Side-chain replacements in a nanobody against a Streptomyces protein

The target is an MDMPI C-terminal domain-containing protein from Streptomyces.

Target sequence: MHRYDAEAARGGTPSPIAPDFAVDGIDELLRGFHARSRSRLRSEEPRVLRVRAVDAGPDAVWTVRLSAEPPVTVRTAEGPAEAELSGPADRLYLALWNRTEVPRVTGDASLAALWRERAGI

Starting nanobody, numbered sequentially along the chain: DVQLVESGGGLVQPGGSLRLSCAASESIFSLHPMAWYRQGPGEQRELVAVILKSGRTNYADSVKGRFTISRDNAKNMVYLLMSNLRPEDTAVYYCNRLGGGPWGQGTQVTVSS

Folding the sequences together gives this model.
């Protein structure tokens, strides 16, 4: 019986964060912290941002509705979104919690920039 | 002013156990996933264990089943219980929020061969 090798990436160490753990972490950030009045994530006009973990199944998607009130986030891919932040769950998780560059941004770049400016916790 | 103070390191025999402690300013603990990292001689700092605010945990494969991360939010403490230690676990251990930030001095763990 041969040993199965987990190939380490050349030159870099992958995050040890499993996709399902990363999804829980993203959910905790978006539906937990940012749903509270302490969150500084606000928009004078209604805006819709989507977040998607592309390797963690169809339910790993969040739709963030921004307004003058605390954001409301639901787990859905339905409806329009003005921008989408996406990527592999582990990289997306780290980027969102640390407000660093996300793996992929599509749509309205100003909305993605709002995240990086206001989403500090 | 954010400060991280790691403690509990030391010299231990292979197969032994240590409990590391991390004290931080209360705002960090109430708001963030917390993590332990380690840096061996000549190596890059690597993520060892993560604990979410909810209490859910995740571990690097190299330590899974041997290390346990926990937190006490009332005391602003994070812990790493290390058991069945190996020489390759020798490193300076650091706590921080997930993704890093200002680092403390760390605590040295040395597992003698």
């Amino acid at each position: 019986m041969h040993r199965y090798d987990a190939e380490a990436a050349r030159g870099g160490t992958p995050s040890p964060i499993a996709p399902d753990f990363a999804v829980d972490g993203i959910d905790e950030l978006l539906r937990g912290f940012h749903a509270r009045s302490r969150s500084r994530l606000r928009s004078e006009e209604p805006r819709v941002l989507r977040v998607r973990a592309v390797d963690a199944g169809p339910d790993a998607v969040w739709t963030v509705r921004l307004s003058a009130e605390p954001p409301v986030t639901v787990r859905t891919a339905e409806g329009p979104a003005e921008a989408e932040l996406s990527g592999p769950a582990d990289r997306l998780y780290l980027a969102l919690w640390n407000r660093t560059e996300v793996p992929r941004v599509t749509g309205d770049a100003s909305l993605a920039a709002l995240w990086r400016e206001r989403a500090g916790i | 002013d954010v400060q991280l103070v790691e403690s509990g390191g030391g010299l231990v025999q292979p197969g032994g156990s240590l409990r590391l402690s991390c004290a931080a300013s209360e705002s960090i603990f109430s708001l963030h996933p917390m993590a332990w990292y380690r840096q061996g001689p000549g190596e890059q700092r690597e993520l060892v264990a993560v604990i979410l605010k909810s209490g859910r945990t995740n571990y690097a494969d190299s330590v899974k089943g041997r290390f346990t991360i926990s937190r006490d939010n009332a005391k602003n403490m994070v812990y790493l219980l290390m058991s069945n230690l190996r020489p390759e676990d020798t490193a300076v251990y650091y706590c921080n929020r997930l993704g890093g930030g200002p680092w403390g001095q760390g605590t040295q763990v040395t597992v003698s061969s």

All structures and binding outcomes here are computed predictions, not laboratory measurements.

Trial 1 makes the replacement P33Y in the nanobody's CDR1 and is predicted to weaken binding. The proline rests against target W97, whereas the tyrosine variant cannot be placed reliably on the target. The larger ring may not fit.

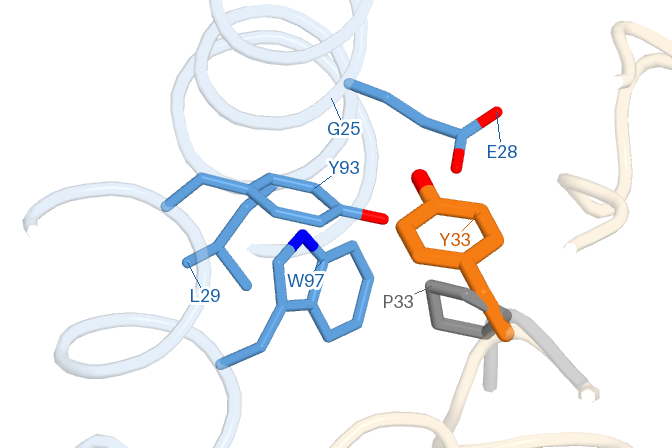
P33Y overlaid on the earlier pose, with the old side chain gray, the new one orange and target residues, including Y93 and W97, blue. Throughout, dashed lines are the polar contacts of just the one model drawn; only those that persist from model to model count as bonds in the text.

Trial 2, S30G/V50R/G99D, changes all three CDRs and is predicted to bind worse. Binder V50 originally meets target F21, so arginine might bury a charge there. With no dependable model of the variant, the cause remains open.

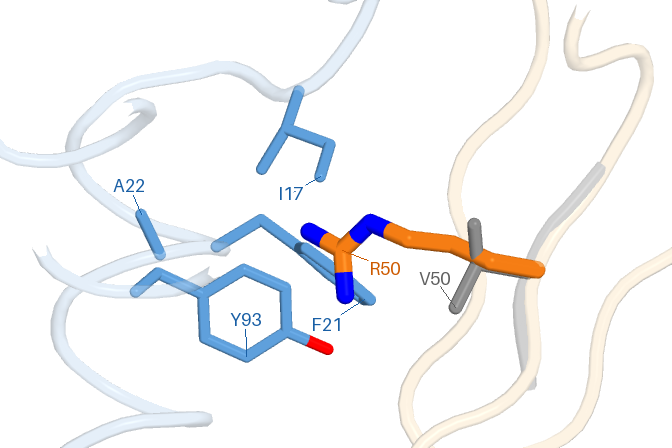
V50R overlaid on the earlier pose, near target I17, F21 and Y93.

In trial 3, L31R in CDR1 is expected to hurt. The leucine only grazes target R38 and W97. Repulsion from target R38 is plausible, although the variant yields no trustworthy pose to show it.

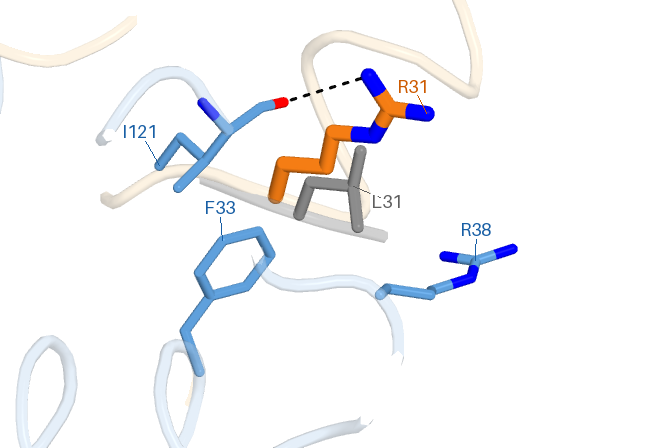
L31R beside target F33, R38 and I121.

Trial 4, V50N/L52F/G99N, is computed to be unfavorable. In CDR2, V50 and L52 share target F21, and L52 also lies along target helix residues D24, G25 and E28. Added polarity or bulk could spoil this fit, but the new arrangement is uncertain. The starting nanobody remains the working design.

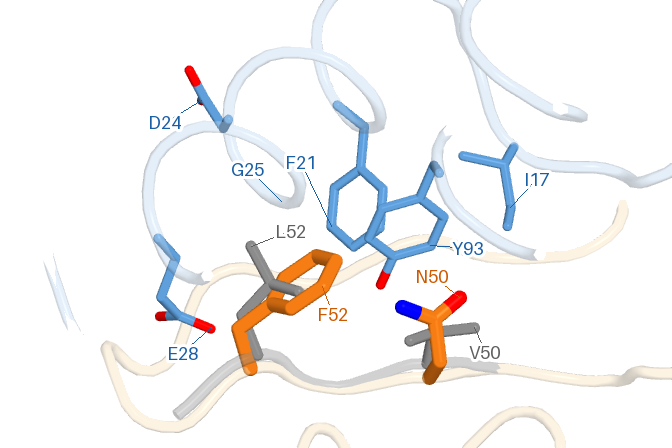
V50N/L52F overlaid on the earlier pose, near target F21, D24, G25 and E28.

Trial 5, H32M/K53S/N58G, is predicted to strengthen binding greatly. Binder M32 keeps the histidine's contact with target I121 and adds target W97, both suitable partners for a flexible, nonpolar side chain. Binder S53 retains a backbone hydrogen bond to target E28, adds one from its side chain, and removes a positive charge near target R36. Binder G58 gives up most of the contact with target F21.

The nanobody also shifts, bringing its L31 against target F33 and its P33 against target Y93, though its R97 now approaches the like-charged target R99. No single replacement can be credited, and all three enter the working design.

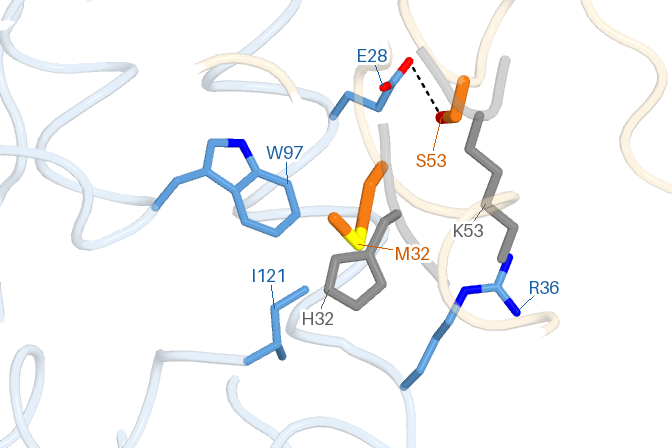
H32M/K53S with target E28, R36, W97 and I121.

Trial 6, Y59F/L98P/G99S, is predicted to bind far worse. In CDR3, L98 sits against target I17, Y93 and L94, whereas the new P98 and S99 meet target W97. As the binder moves, its L31, P33 and L47 lose packing contacts. Removing leucine from its hydrophobic patch probably contributes.

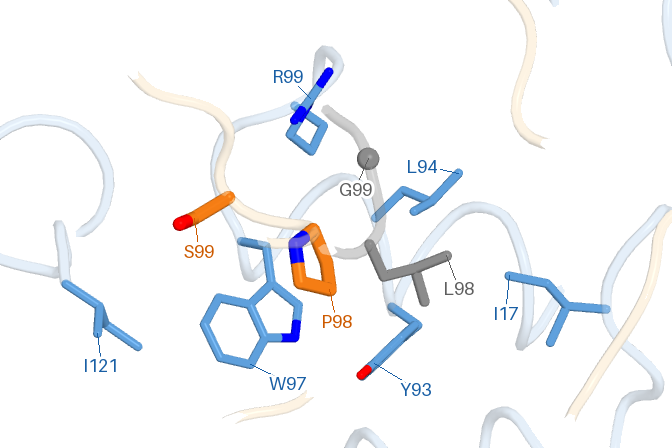
L98P/G99S near target I17, Y93, L94 and W97.

In trial 7, P33G/R97S/G99D is predicted to destabilize the complex severely. It removes the proline lying against target Y93 and W97, along with the arginine that hydrogen-bonds to the backbone of target I121. Either loss could matter, but no credible pose emerges to distinguish them.

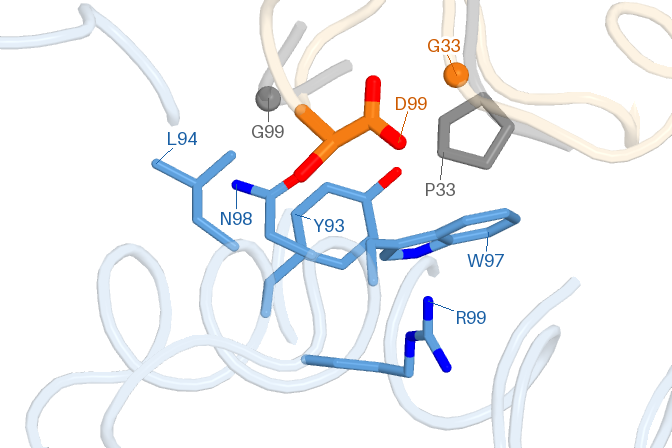
P33G/G99D near target Y93, W97 and R99.

Trial 8, P33L, is computed to be strongly unfavorable. Leucine trades target W97 for target F21 and gains a backbone hydrogen bond to target Y93. However, the binder shifts, separating its M32, L47 and L52 from target I121, P16 and G25, respectively. As with tyrosine, extra bulk seems to disturb a fit that proline allows.

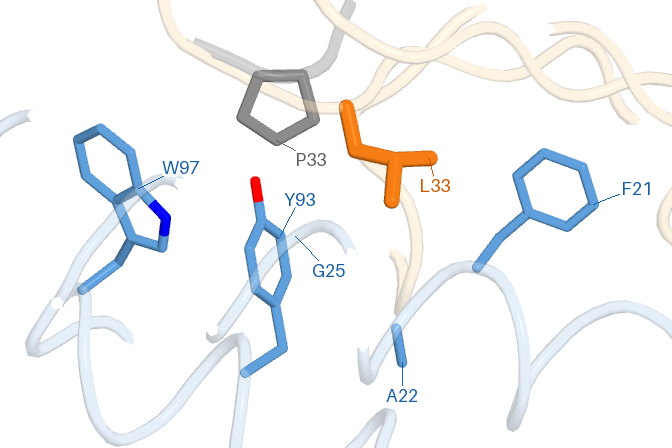
P33L among target F21, G25, Y93 and W97.

Trial 9, Y59F/R97P/G99L, is expected to hurt considerably. Binder L99 gains packing against target W97, R99 and I121, but binder P97 keeps none of the arginine's contacts, and position 59 stays peripheral. Binder M32, P33 and L47 also lose packing, which suggests that the local gain costs too much elsewhere.

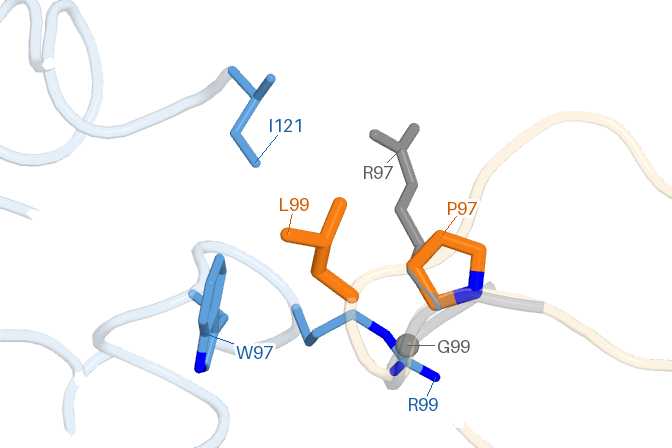
R97P/G99L near target W97, R99 and I121, with the old binder overlaid on the new pose.

Trial 10, L98F, is predicted to leave binding about the same. Phenylalanine covers target I17, Y93 and L94 just as leucine does, so this patch appears to accept either hydrophobic side chain. The working design keeps leucine.

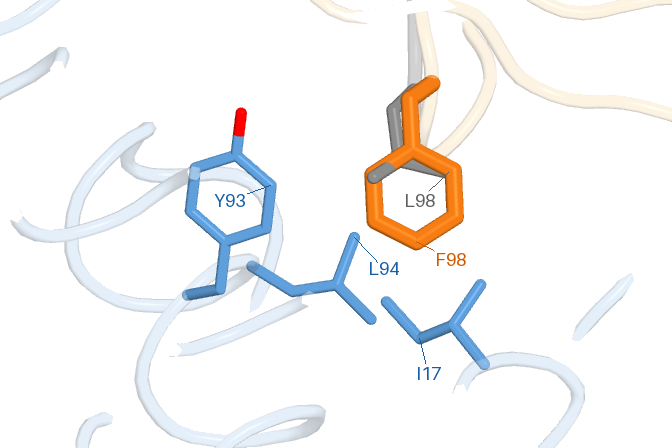
L98F against target I17, Y93 and L94.

In trial 11, R56I/L98T/G100H is predicted to weaken binding sharply. Isoleucine cannot reproduce the salt bridges from binder R56 to target D20 and D24, and threonine offers less nonpolar surface to target Y93 and L94. Both are plausible causes, though the variant has no reliable bound structure.

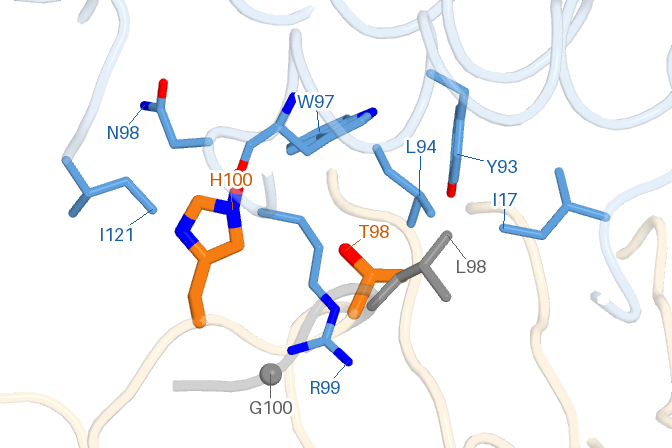
L98T/G100H near target Y93, L94, W97 and R99.

Trial 12, P33W/G58D/G99S, is computed to be highly unfavorable. Tryptophan may crowd the proline's site beside target Y93 and W97, while aspartate brings charge toward nonpolar target P16 and F21. The modelled placement is too uncertain to confirm either idea.

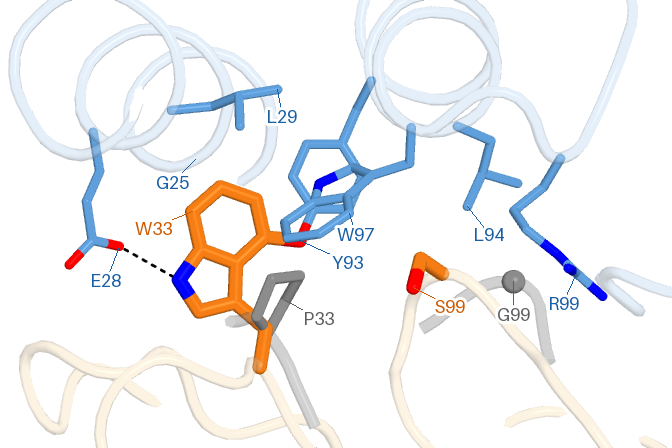
P33W/G99S near target E28, Y93, W97 and R99.

Trial 13, G100H, is predicted to stabilize the complex. Where glycine only brushes target R99, histidine lies against target W97 and I121 and makes a backbone hydrogen bond to target N98. The pose adjusts, and binder R97 and L98 gain backbone hydrogen bonds to target W97 and N98. These gains apparently outweigh lost packing on target Y93 and a lost bond from binder S54 to target E28. The working design takes H100, and the result points to the other replacements as the trouble in trial 11.

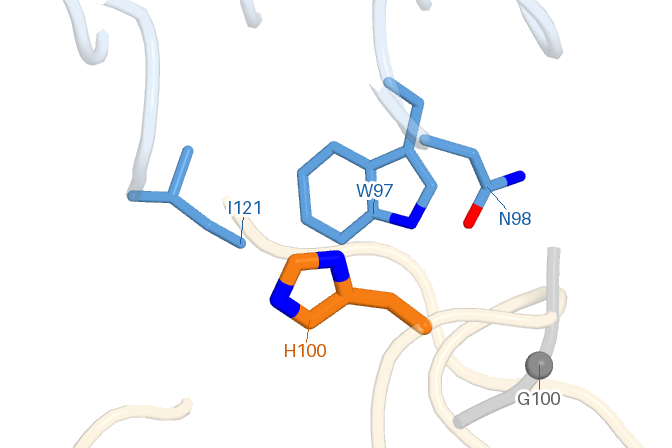
G100H near target W97, N98 and I121, with the old binder overlaid on the new pose.

In trial 14, R56K in CDR2 is expected to help. Lysine preserves the salt bridges to target D20 and D24 and the contact with target F21, while adding packing against D24. Its slimmer tip may fit this acidic helix better. K56 is carried forward.

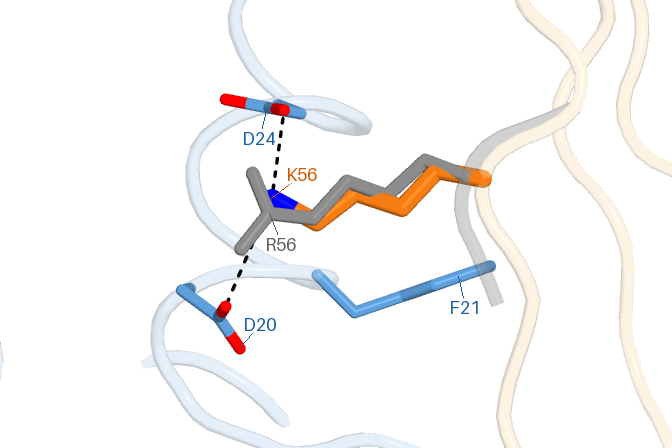
R56K beside target D20, F21 and D24.

Trial 15, S27D/L52P/H100K, is predicted to bind much worse. Binder P52 retains target F21 but no longer reaches target D24 or G25. Binder K100 loses the histidine's contacts and puts a positive charge near target R99. The pose shifts, and binder M32, S53 and K56 lose contacts too. Poorer helix coverage and repulsion may both contribute.

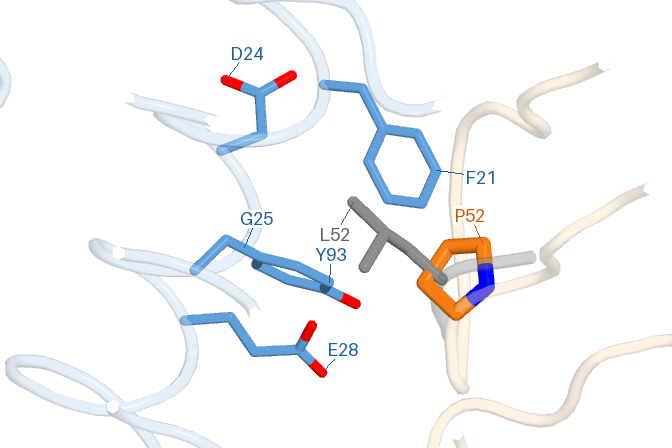
L52P near target F21, D24, G25 and E28.

Trial 16, P33F/S54G/H100V, is predicted to destabilize the complex greatly. Binder P33 and H100 both lean on target W97, and both are replaced. No convincing pose results, but the outcome agrees with the earlier bulky replacements at position 33.

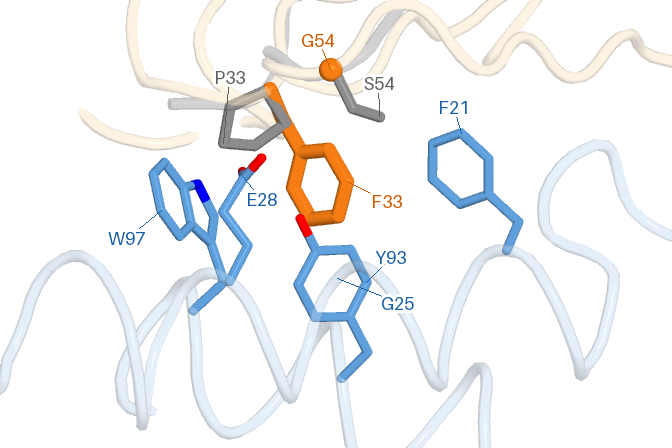
P33F/S54G overlaid on the earlier pose, near target E28, Y93 and W97.

Trial 17, S53H/Y59L/H100A, is predicted to strengthen binding. Binder H53 keeps only the backbone hydrogen bond to target E28, and binder L59 still just skims target S15 and P16. Alanine gives up the histidine's contacts, and the neighboring backbone bonds to target W97 and N98 disappear. In exchange, binder M32 reaches target F33, and binder V50 reaches target P16 and I17. This wider hydrophobic packing may compensate, although the contacts do not reveal which replacement is responsible. All three are kept.

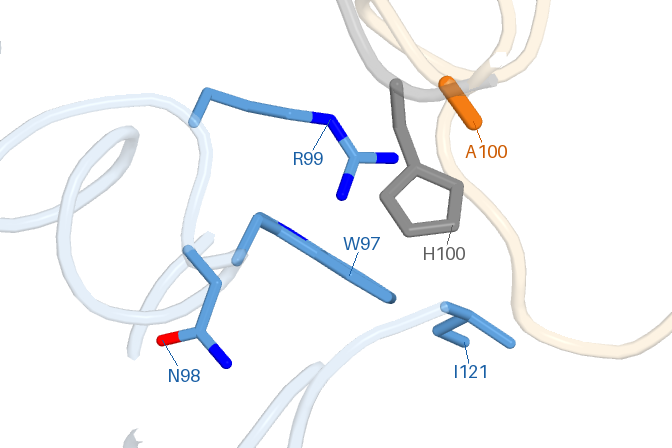
H100A near target W97, N98, R99 and I121.

The best design overall carries H32M/K53H/R56K/N58G/Y59L/G100A. It is predicted to bind far better than the starting nanobody, with a confidently modelled interface.

Final sequence: DVQLVESGGGLVQPGGSLRLSCAASESIFSLMPMAWYRQGPGEQRELVAVILHSGKTGLADSVKGRFTISRDNAKNMVYLLMSNLRPEDTAVYYCNRLGAGPWGQGTQVTVSS

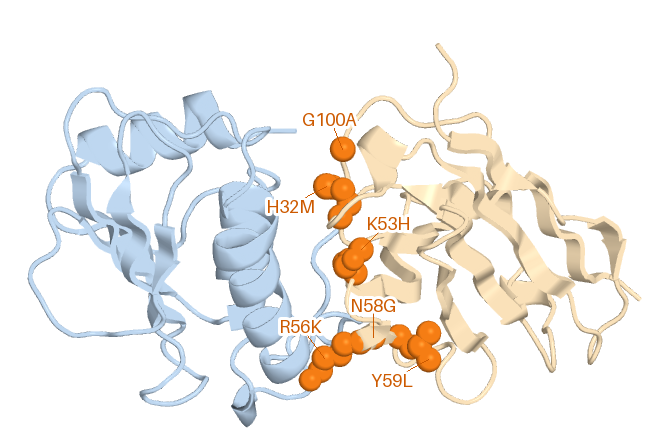
The final complex, with the target pale blue, the binder pale orange and side chains that differ from the start as orange spheres.

For this target, the predictions favor broad hydrophobic coverage. Binder L31 and M32 cover target F33, with M32 extending to target W97 and I121, and a compact proline at binder position 33 rests on target W97. Framework L47 and CDR2 V50 meet target P16 and I17, while binder V50 and L52 cover target F21. Binder position 98 suits leucine or phenylalanine against target Y93 and L94.

The favored polar contacts include a positive side chain at binder position 56, preferably lysine, facing target D20 and D24. Backbone hydrogen bonds join binder positions 53 and 54 to target E28, binder S30 to target R36, and binder R97 and L98 to target R99. Binder position 100 accommodates histidine or, alongside other replacements, alanine.

The predictions disfavor bulk at binder position 33 and arginine at 31. Less certainly, because these were tested only in combinations, they disfavor proline at binder positions 52, 97 or 98, polar side chains at 50 or 98, and loss of the charge at 56.